The starting design is a 74-residue minibinder that lays its first and third helices against a DUF177 domain-containing protein from Bacteroidota. All structures and outcomes here are computed, and none rests on a binding measurement.

Target sequence: MNKKENSYIIPITGLSVGYREYQYVIDDSFFEMFDYSEVRKGLVSVNLGILKQESSFILSLEINGKVVLACDRCGDNYEQDIQNTAEVFLKYGDIFEENNDDVIVITKDECEFDVSSLIYEYIILALPIHRVHQDKNDCNPEVIKYLEENEVKETTEIDPRWKCLENYNKEKDN

Starting binder: MSLEELVEWLREHMRRFRPDEFAADRETFERMIEEVFARAGRSAAGVDPRVARALDQLRVVHGLREERRRRRRQ

Folding the sequences together gives this model.
Amino acid sequence: MNKKENSYIIPITGLSVGYREYQYVIDDSFFEMFDYSEVRKGLVSVNLGILKQESSFILSLEINGKVVLACDRCGDNYEQDIQNTAEVFLKYGDIFEENNDDVIVITKDECEFDVSSLIYEYIILALPIHRVHQDKNDCNPEVIKYLEENEVKETTEIDPRWKCLENYNKEKDN
Amino acid sequence: MSLEELVEWLREHMRRFRPDEFAADRETFERMIEEVFARAGRSAAGVDPRVARALDQLRVVHGLREERRRRRRQ
């Protein structure tokens, strides 16, 4: 366990019944804890609410801030606004009872819960698929000039449609 | 449904980590994720780079969730 992860460990079994909040400021050093992270720079505010009940916990995450991503159009870095909210349930039980993603099972031997990977998950899930400067005029003008002079049209549908994925979607299995 | 739409559907369901709003069985969800990655990897022309990026992000989140489960079972 590296020293940066210690600040994200919560003594969940020692909490009294009721509600409390933890606040985190996520900066570049946070992302260094995750090898090969696509996000390396940012300033993100995280508010974590924990509602402790007799046999369960409800963790509420509110994530707001900015991260640095590479623009898909010009390649230069830009600041991307991100926002996400989530509720995560923890309950006491046998770890083998955790058979879906909607509840995290903890055992009596687990007196601490590390929220760092959870925070990272919901930051990643907040990233847009289409990453471009919001204003095209903020893009690198040399790259935009090159693209216009070569008359290259961005083609997002060159790839054949995924026939097997369409069959999967028709089944609509969850 | 396009791959982009399926990826967004998966992201939405993973974001909702809540019992009363997310009822997909973990085994089924893991199988869907594995199948999507296998199908994307078999594309002869490749996948749109933006969709490939979203799939990589889902892989990271899925891997972190699996690691959390494995460590707690030790």
């Amino acid at each position: 366990m590296n020293k940066k992860e210690n600040s994200y460990i919560i003594p969940i079994t020692g909490l009294s019944v009721g509600y409390r909040e933890y606040q985190y400021v996520i900066d570049d050093s946070f992302f260094e804890m995750f090898d090969y992270s696509e996000v390396r720079k940012g300033l993100v505010s995280v508010n974590l609410g924990i509602l402790k009940q007799e046999s369960s916990f409800i963790l509420s995450l509110e994530i707001n801030g900015k991260v640095v991503l590479a623009c898909d159009r010009c390649g230069d870095n830009y600041e991307q606004d991100i926002q996400n909210t989530a509720e995560v349930f923890l309950k006491y039980g046998d770890i083998f009872e955790e058979n879906n993603d909607d509840v995290i099972v903890i055992t009596k031997d687990e007196c601490e819960f590390d929220v760092s990977s959870l925070i990272y998950e919901y930051i990643i899930l907040a990233l847009p698929i289409h990453r471009v400067h919001q204003d095209k005029n903020d893009c690198n003008p040399e790259v935009i000039k090159y693209l216009e002079e070569n008359e290259v049209k961005e083609t997002t549908e060159i790839d054949p449609r995924w026939k097997c994925l369409e069959n999967y979607n028709k089944e609509k299995d969850n | 449904m396009s791959l982009e739409e399926l990826v967004e559907w998966l992201r939405e369901h993973m974001r909702r980590f809540r019992p009363d709003e997310f009822a997909a069985d973990r085994e089924t969800f893991e199988r869907m994720i594995e199948e999507v990655f296998a199908r994307a990897g078999r594309s002869a022309a490749g996948v749109d780079p933006r969709v490939a990026r979203a799939l990589d992000q889902l892989r990271v989140v899925h891997g972190l969730r699996e690691e959390r489960r494995r460590r707690r079972r030790q």

Binder helix 1 lies along target L125 to H130, and the following loop reaches target V88, D102 and I104. Helix 3 sets V61 and L64 against the target helix bearing Y120, E121, I124 and L125, while its arginines meet acidic target residues. Each trial is compared with the working design, the best so far.

## Trial 1: Positions 50 and 65

What happens when helix 3 takes R50->Y and R65->L? The pair is predicted to weaken binding and is dropped. Binder R50 had a salt bridge to target E154, and R65 had bridges to target D101 and E121. Neutral side chains cannot replace these, a plausible cause, but the variant has no reliable pose in which to check.

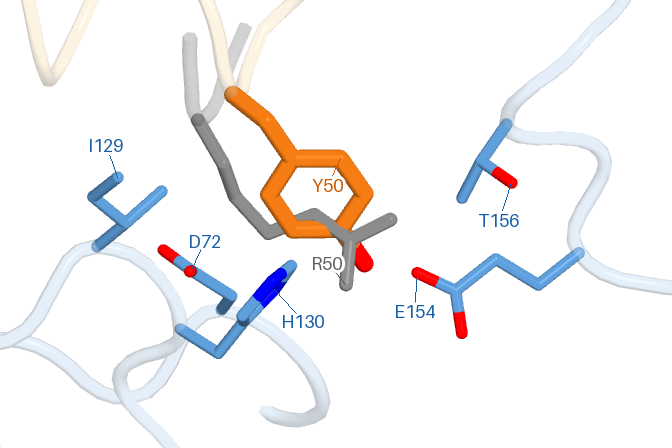
R50->Y, overlaid on the earlier pose near target D72, I129, H130 and E154, with the old side chain gray, the new one orange and target residues blue. Each close-up shows one of several predicted models, with close polar atoms joined by dashes; the description keeps to bonds found in a majority of the models.

## Trial 2: Positions 6, 26 and 68

How do L6->V, R26->F and R68->Y, one in each helix, fare together? Predicted binding weakens, so the starting design stays. Binder R68 had the most to lose: packing on target I104, a hydrogen bond to S117 and a salt bridge to E121. With the new pose uncertain and three changes at once, it remains only a suspect.

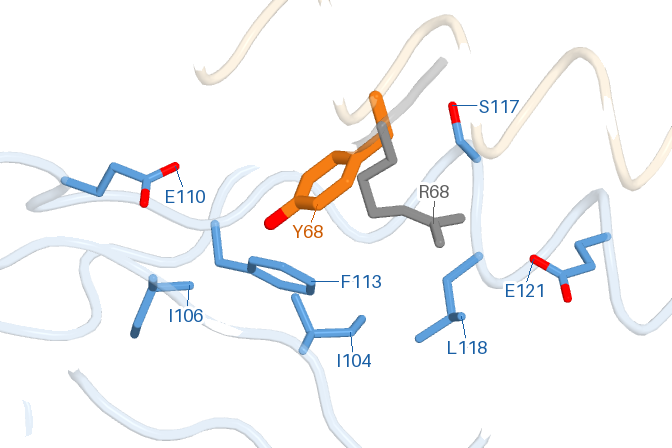
R68->Y beside target I104, S117 and E121.

## Trial 3: Position 17

What does F17->G do in the loop after helix 1? It is predicted to strengthen binding and enters the working design. The phenylalanine rested on target V88, D102 and I104, whereas glycine only grazes that region. The binder shifts, however: its R15 and R16 make backbone hydrogen bonds to target N84 and E87, respectively, and R15 packs on L125. Removing the ring may let the loop settle against the target's strand.

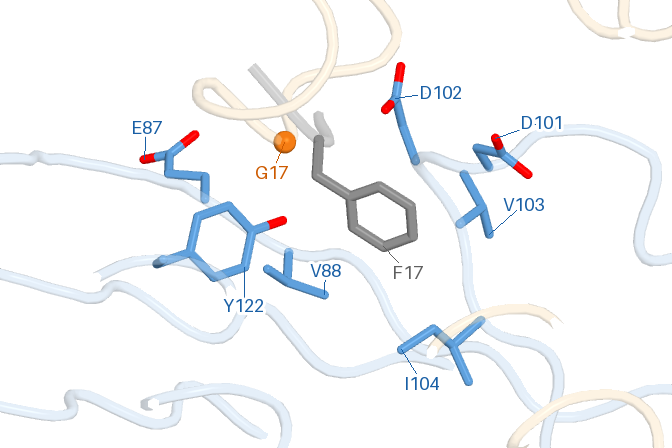
F17->G near target V88, D102 and I104.

## Trial 4: Position 17 again

And G17->K at the same spot? Binding is predicted to weaken, and glycine stays. The lysine forms a salt bridge with target E87 and a backbone hydrogen bond to D102, but binder R15 loses its bond to target N84, and binder A54 leaves target I129. The new charge pair apparently does not repay those losses.

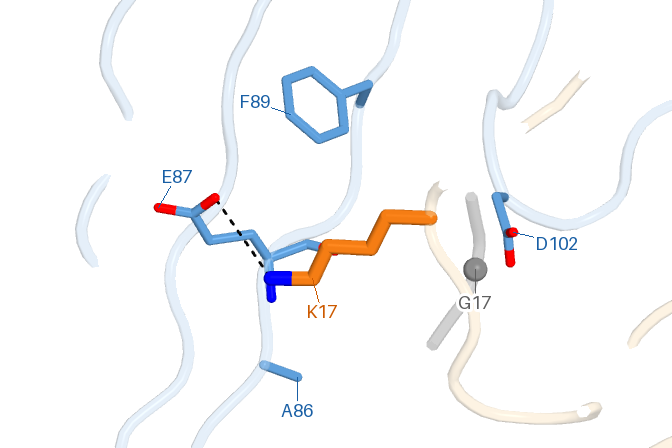
G17->K near target E87 and D102, with the old binder overlaid on the new pose.

## Trial 5: Positions 17 and 57

What of G17->R in the loop with Q57->N in helix 3? Together they are predicted to strengthen binding, and both are kept. Binder R17 lies on target V88, D102 and I104 and hydrogen-bonds to the backbone of D101. The shorter amide at binder 57 still touches target I124 but changes hydrogen-bond partner from R131 to E38. As the pose shifts, binder R15 trades target N84 for the backbone of T85. Either substitution could be responsible.

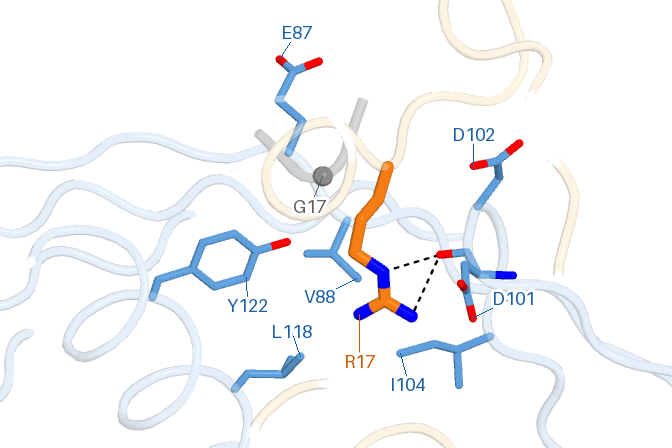
G17->R among target V88, D101, D102 and I104.

## Trial 6: Positions 7, 11 and 42

Where do V7->A and R11->Q in helix 1, plus R42->Y in a loop, lead? The prediction is stronger binding, and all three join the working design. Binder A7 packs on target I129, which valine only brushed, and binder E4 moves from target H130 onto I129. Binder Q11 hydrogen-bonds to the backbone of target L125 as well as L127. Neither residue at binder 42 makes lasting contact. Smaller side chains may seat helix 1 more closely, though no substitution is tested alone.

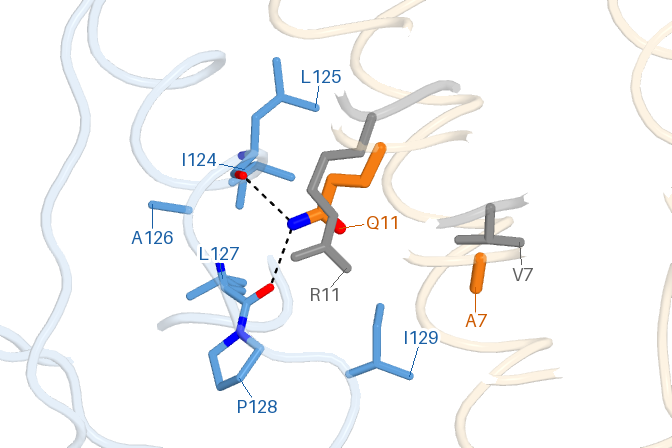
R11->Q and V7->A beside target L125, L127 and I129.

## Trial 7: Back to position 17

What if R17->F restores the original loop residue? This is predicted to weaken binding sharply, so arginine stays. In the current working design, binder R17 forms a salt bridge with target E121, while phenylalanine finds no stable partner. The pose shifts, and binder E4 and A7 leave target I129. This loop position seems to influence how helix 1 sits.

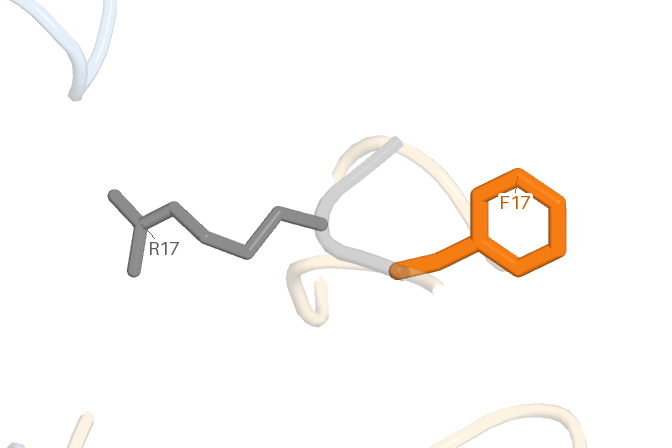
R17->F, with the old binder overlaid on the new pose and no target residue close enough to draw.

## Trial 8: Positions 40, 43 and 64

How does the binder take A40->H in helix 2, S43->P in the next loop and L64->M in helix 3? Predicted binding falls steeply, and the set is rejected. Binder M64 retains leucine's contacts with target Y120 and E121 and adds F34 and S117. Binder H40 just skims target W162, and P43 has no steady contact. These contacts do not explain the loss.

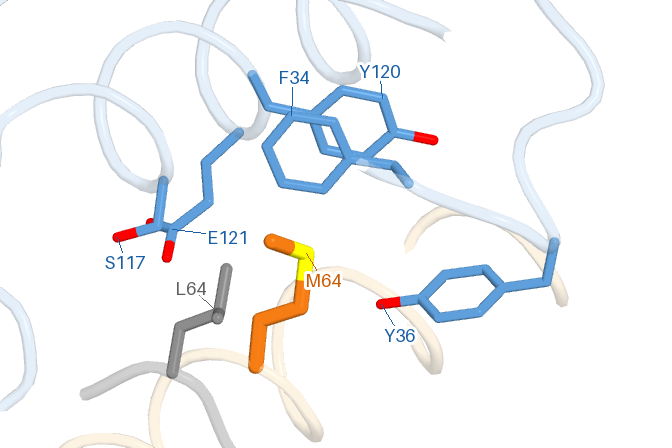
L64->M near target F34, S117, Y120 and E121.

## Trial 9: Positions 23 and 50

What comes of A23->R in the loop before helix 2, paired with R50->Y? Much weaker binding is predicted, and neither is kept. Binder R23 finds no lasting partner, and position 50 leaves target D72 for I129 and H130. In the shifted pose, binder Q11 loses its hydrogen bonds to the target backbone. Tyrosine may draw the binder out of place, though its effect is not isolated.

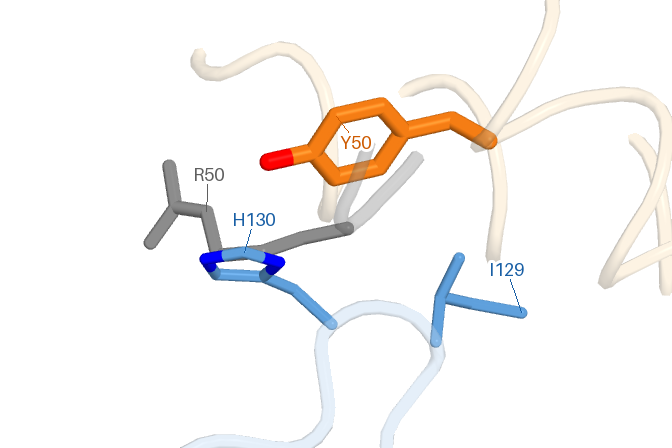
R50->Y near target I129 and H130, with the old binder overlaid on the new pose.

## Trial 10: Positions 4, 53 and 73

What about E4->Y in helix 1, R53->K in helix 3 and R73->Q in the tail? They are predicted to weaken binding greatly and are set aside. Binder Y4 adds contact with target H130, but Q73 lets go of target I95, and the pose shifts. Binder K53 lacks arginine's salt bridge to target D72 and hydrogen bond to the I129 backbone. Lysine keeps the charge, but may lack the reach and branched tip to serve both partners.

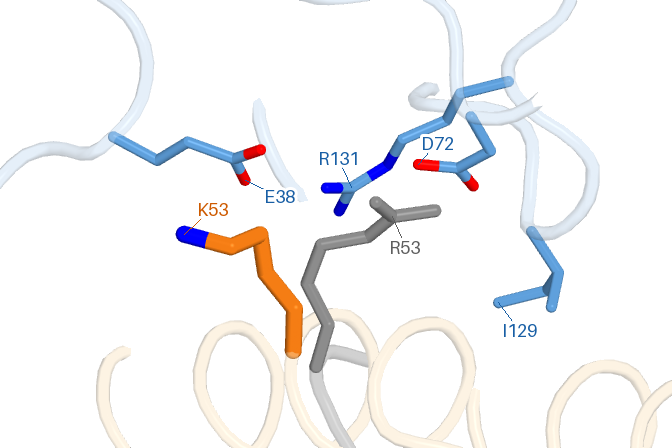
R53->K among target E38, D72, I129 and R131.

## Trial 11: Positions 43, 48 and 64

How do the loop substitutions S43->P and D48->P combine with L64->M? A large loss of binding is predicted, leaving the working design unchanged. Binder M64 again reaches target F34 and S117, while binder R50 loses touch with target D72. Neither proline contacts the target steadily, so any harm from them may come through restricting the binder's backbone.

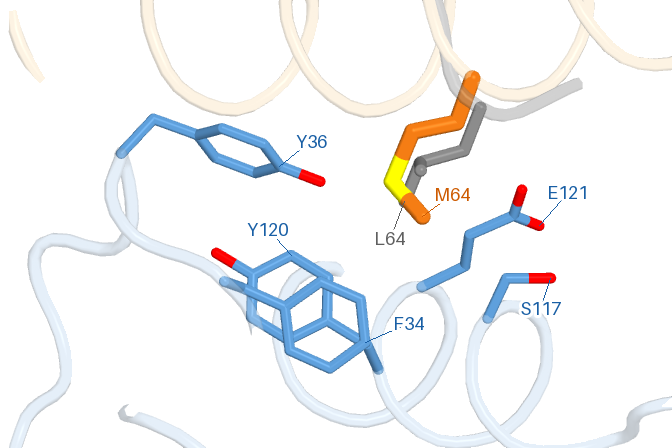
L64->M beside target F34, Y36, S117 and Y120.

## Trial 12: Positions 43 and 64

What do S43->P and L64->M do by themselves? Binding is again predicted to weaken greatly, and the pair is discarded. Binder M64 touches target S117, Y120 and E121, while binder E4 and A7 come off target I129. The pair thus suffices for a large loss without the changes at 40 or 48, but we cannot separate proline from methionine.

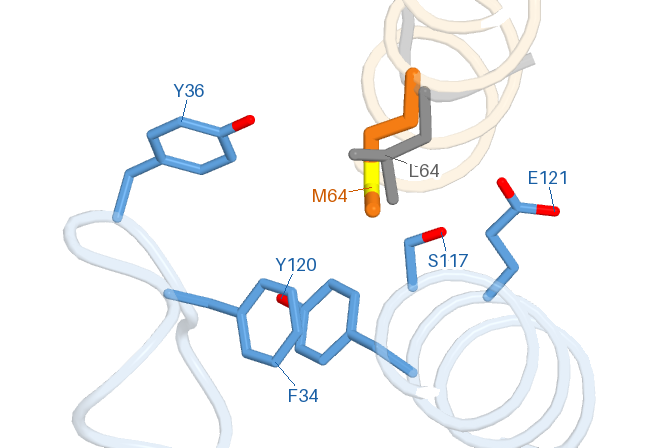
L64->M near target S117, Y120 and E121.

## Trial 13: Positions 3 and 70

What follows from L3->P at the start of helix 1 and R70->E in the tail? This variant is predicted to bind far more weakly and is not kept. Neither original residue had a steady target contact, and binder P3 merely brushes target E157 and I158. Yet the pose shifts, with binder E4 losing target I129 and binder Q11 losing its packing on target L125. Proline may disturb the helix, or the charge reversal may suit this acidic target poorly.

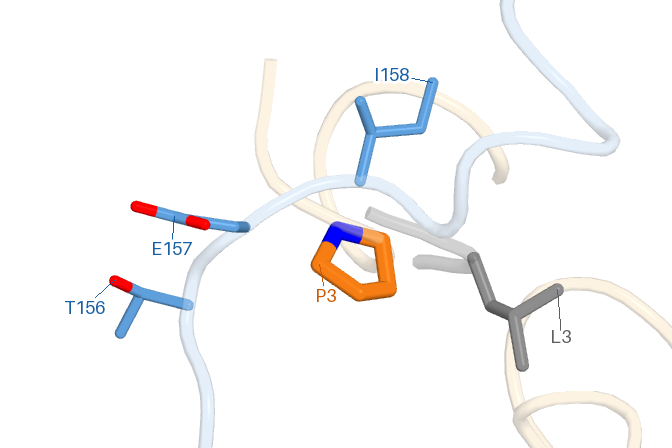
L3->P near target T156, E157 and I158, with the old binder overlaid on the new pose.

## Trial 14: Positions 2 and 23

How does S2->T, near the N-terminus, fare with A23->R? The two are predicted to weaken binding and are dropped. Binder T2 grazes target E157. Where alanine had no steady contact, binder R23 packs on target N100 and forms a salt bridge with D101. Meanwhile binder R53 loses its hydrogen bond to the backbone of target I129, which may offset that gain.

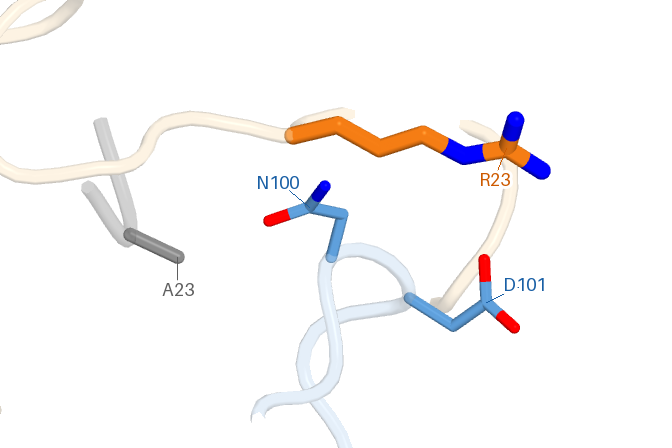
A23->R near target N100 and D101, with the old binder overlaid on the new pose.

## Trial 15: Position 23

And A23->R alone? It too is predicted to weaken binding, so alanine stays. Binder R23 again forms a salt bridge with target D101, and the contacts offer no reason for the decline. Arginine here is unfavorable by itself, although the larger loss in trial 9 suggests that R50->Y added a cost of its own.

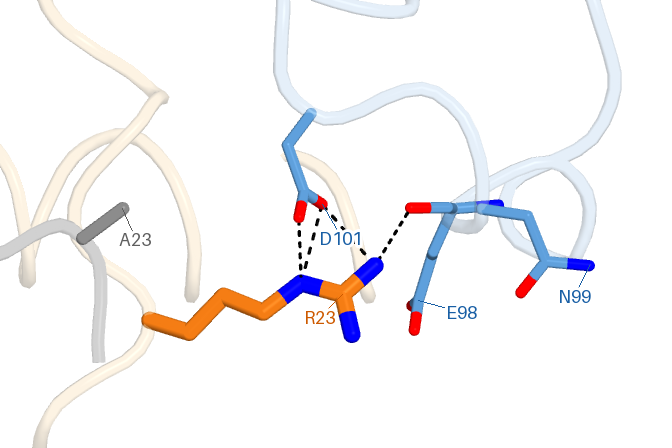
A23->R beside target E98, N99 and D101.

## Trial 16: Positions 3, 17 and 57

What results from L3->P, R17->K and N57->Q together? Predicted binding becomes much weaker, and none is carried forward. Binder K17 pairs with target D102 and touches Y122, giving up arginine's bridge to E121. Binder Q57 lacks asparagine's hydrogen bond to target E38. Binder P3 has no lasting contact, but the pose shifts and binder E4 and E8 leave target I129. Any of the three could contribute.

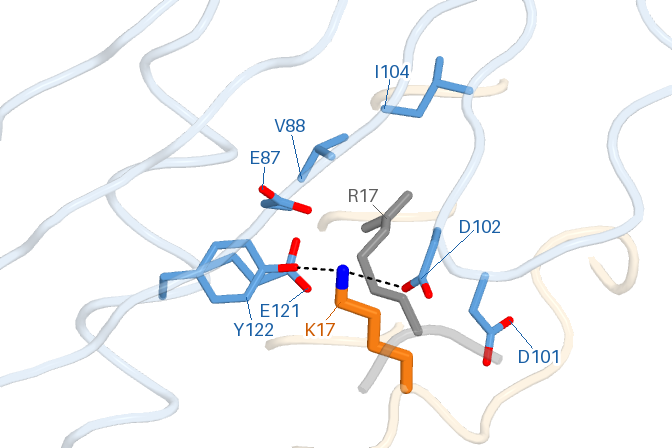
R17->K among target D102, E121 and Y122.

## What this target wants

The best design comes from trial 6 and carries V7->A, R11->Q, F17->R, R42->Y and Q57->N. It has a confidently modelled interface and is predicted to bind far more strongly than the starting design.

Final binder: MSLEELAEWLQEHMRRRRPDEFAADRETFERMIEEVFARAGYSAAGVDPRVARALDNLRVVHGLREERRRRRRQ

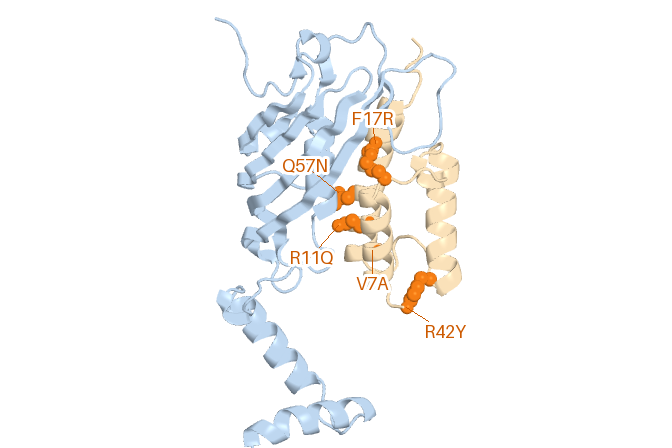
The final complex, with the target pale blue, the binder pale orange and side chains that differ from the start as orange spheres.

The predictions favor a closely seated helix 1, with a small residue at binder 7, E4 and E8 alongside it on target I129, and an amide at binder 11 bonding to the backbone of target L125 and L127. Binder R15 holds the backbone of target T85. On helix 3, they favor asparagine at 57 facing target E38, and retain nonpolar V60, V61 and L64 against target Y36, Y120, I124 and L125.

Arginines serve the target's acidic sites: binder 17, 65 and 68 at E121, binder 50 and 53 at D72, and binder 72 at E110. Much of this rests on combined substitutions or on contacts never varied.

The predictions argue most directly against phenylalanine or lysine at binder 17 and arginine at 23. They also disfavor S43->P with L64->M and, less separably, tyrosine at 50, proline at 3 and replacing the helix 3 arginines. An added salt bridge or wider contact does not by itself ensure stronger predicted binding, and many of the weaker variants loosen helix 1's hold on target L125 to I129.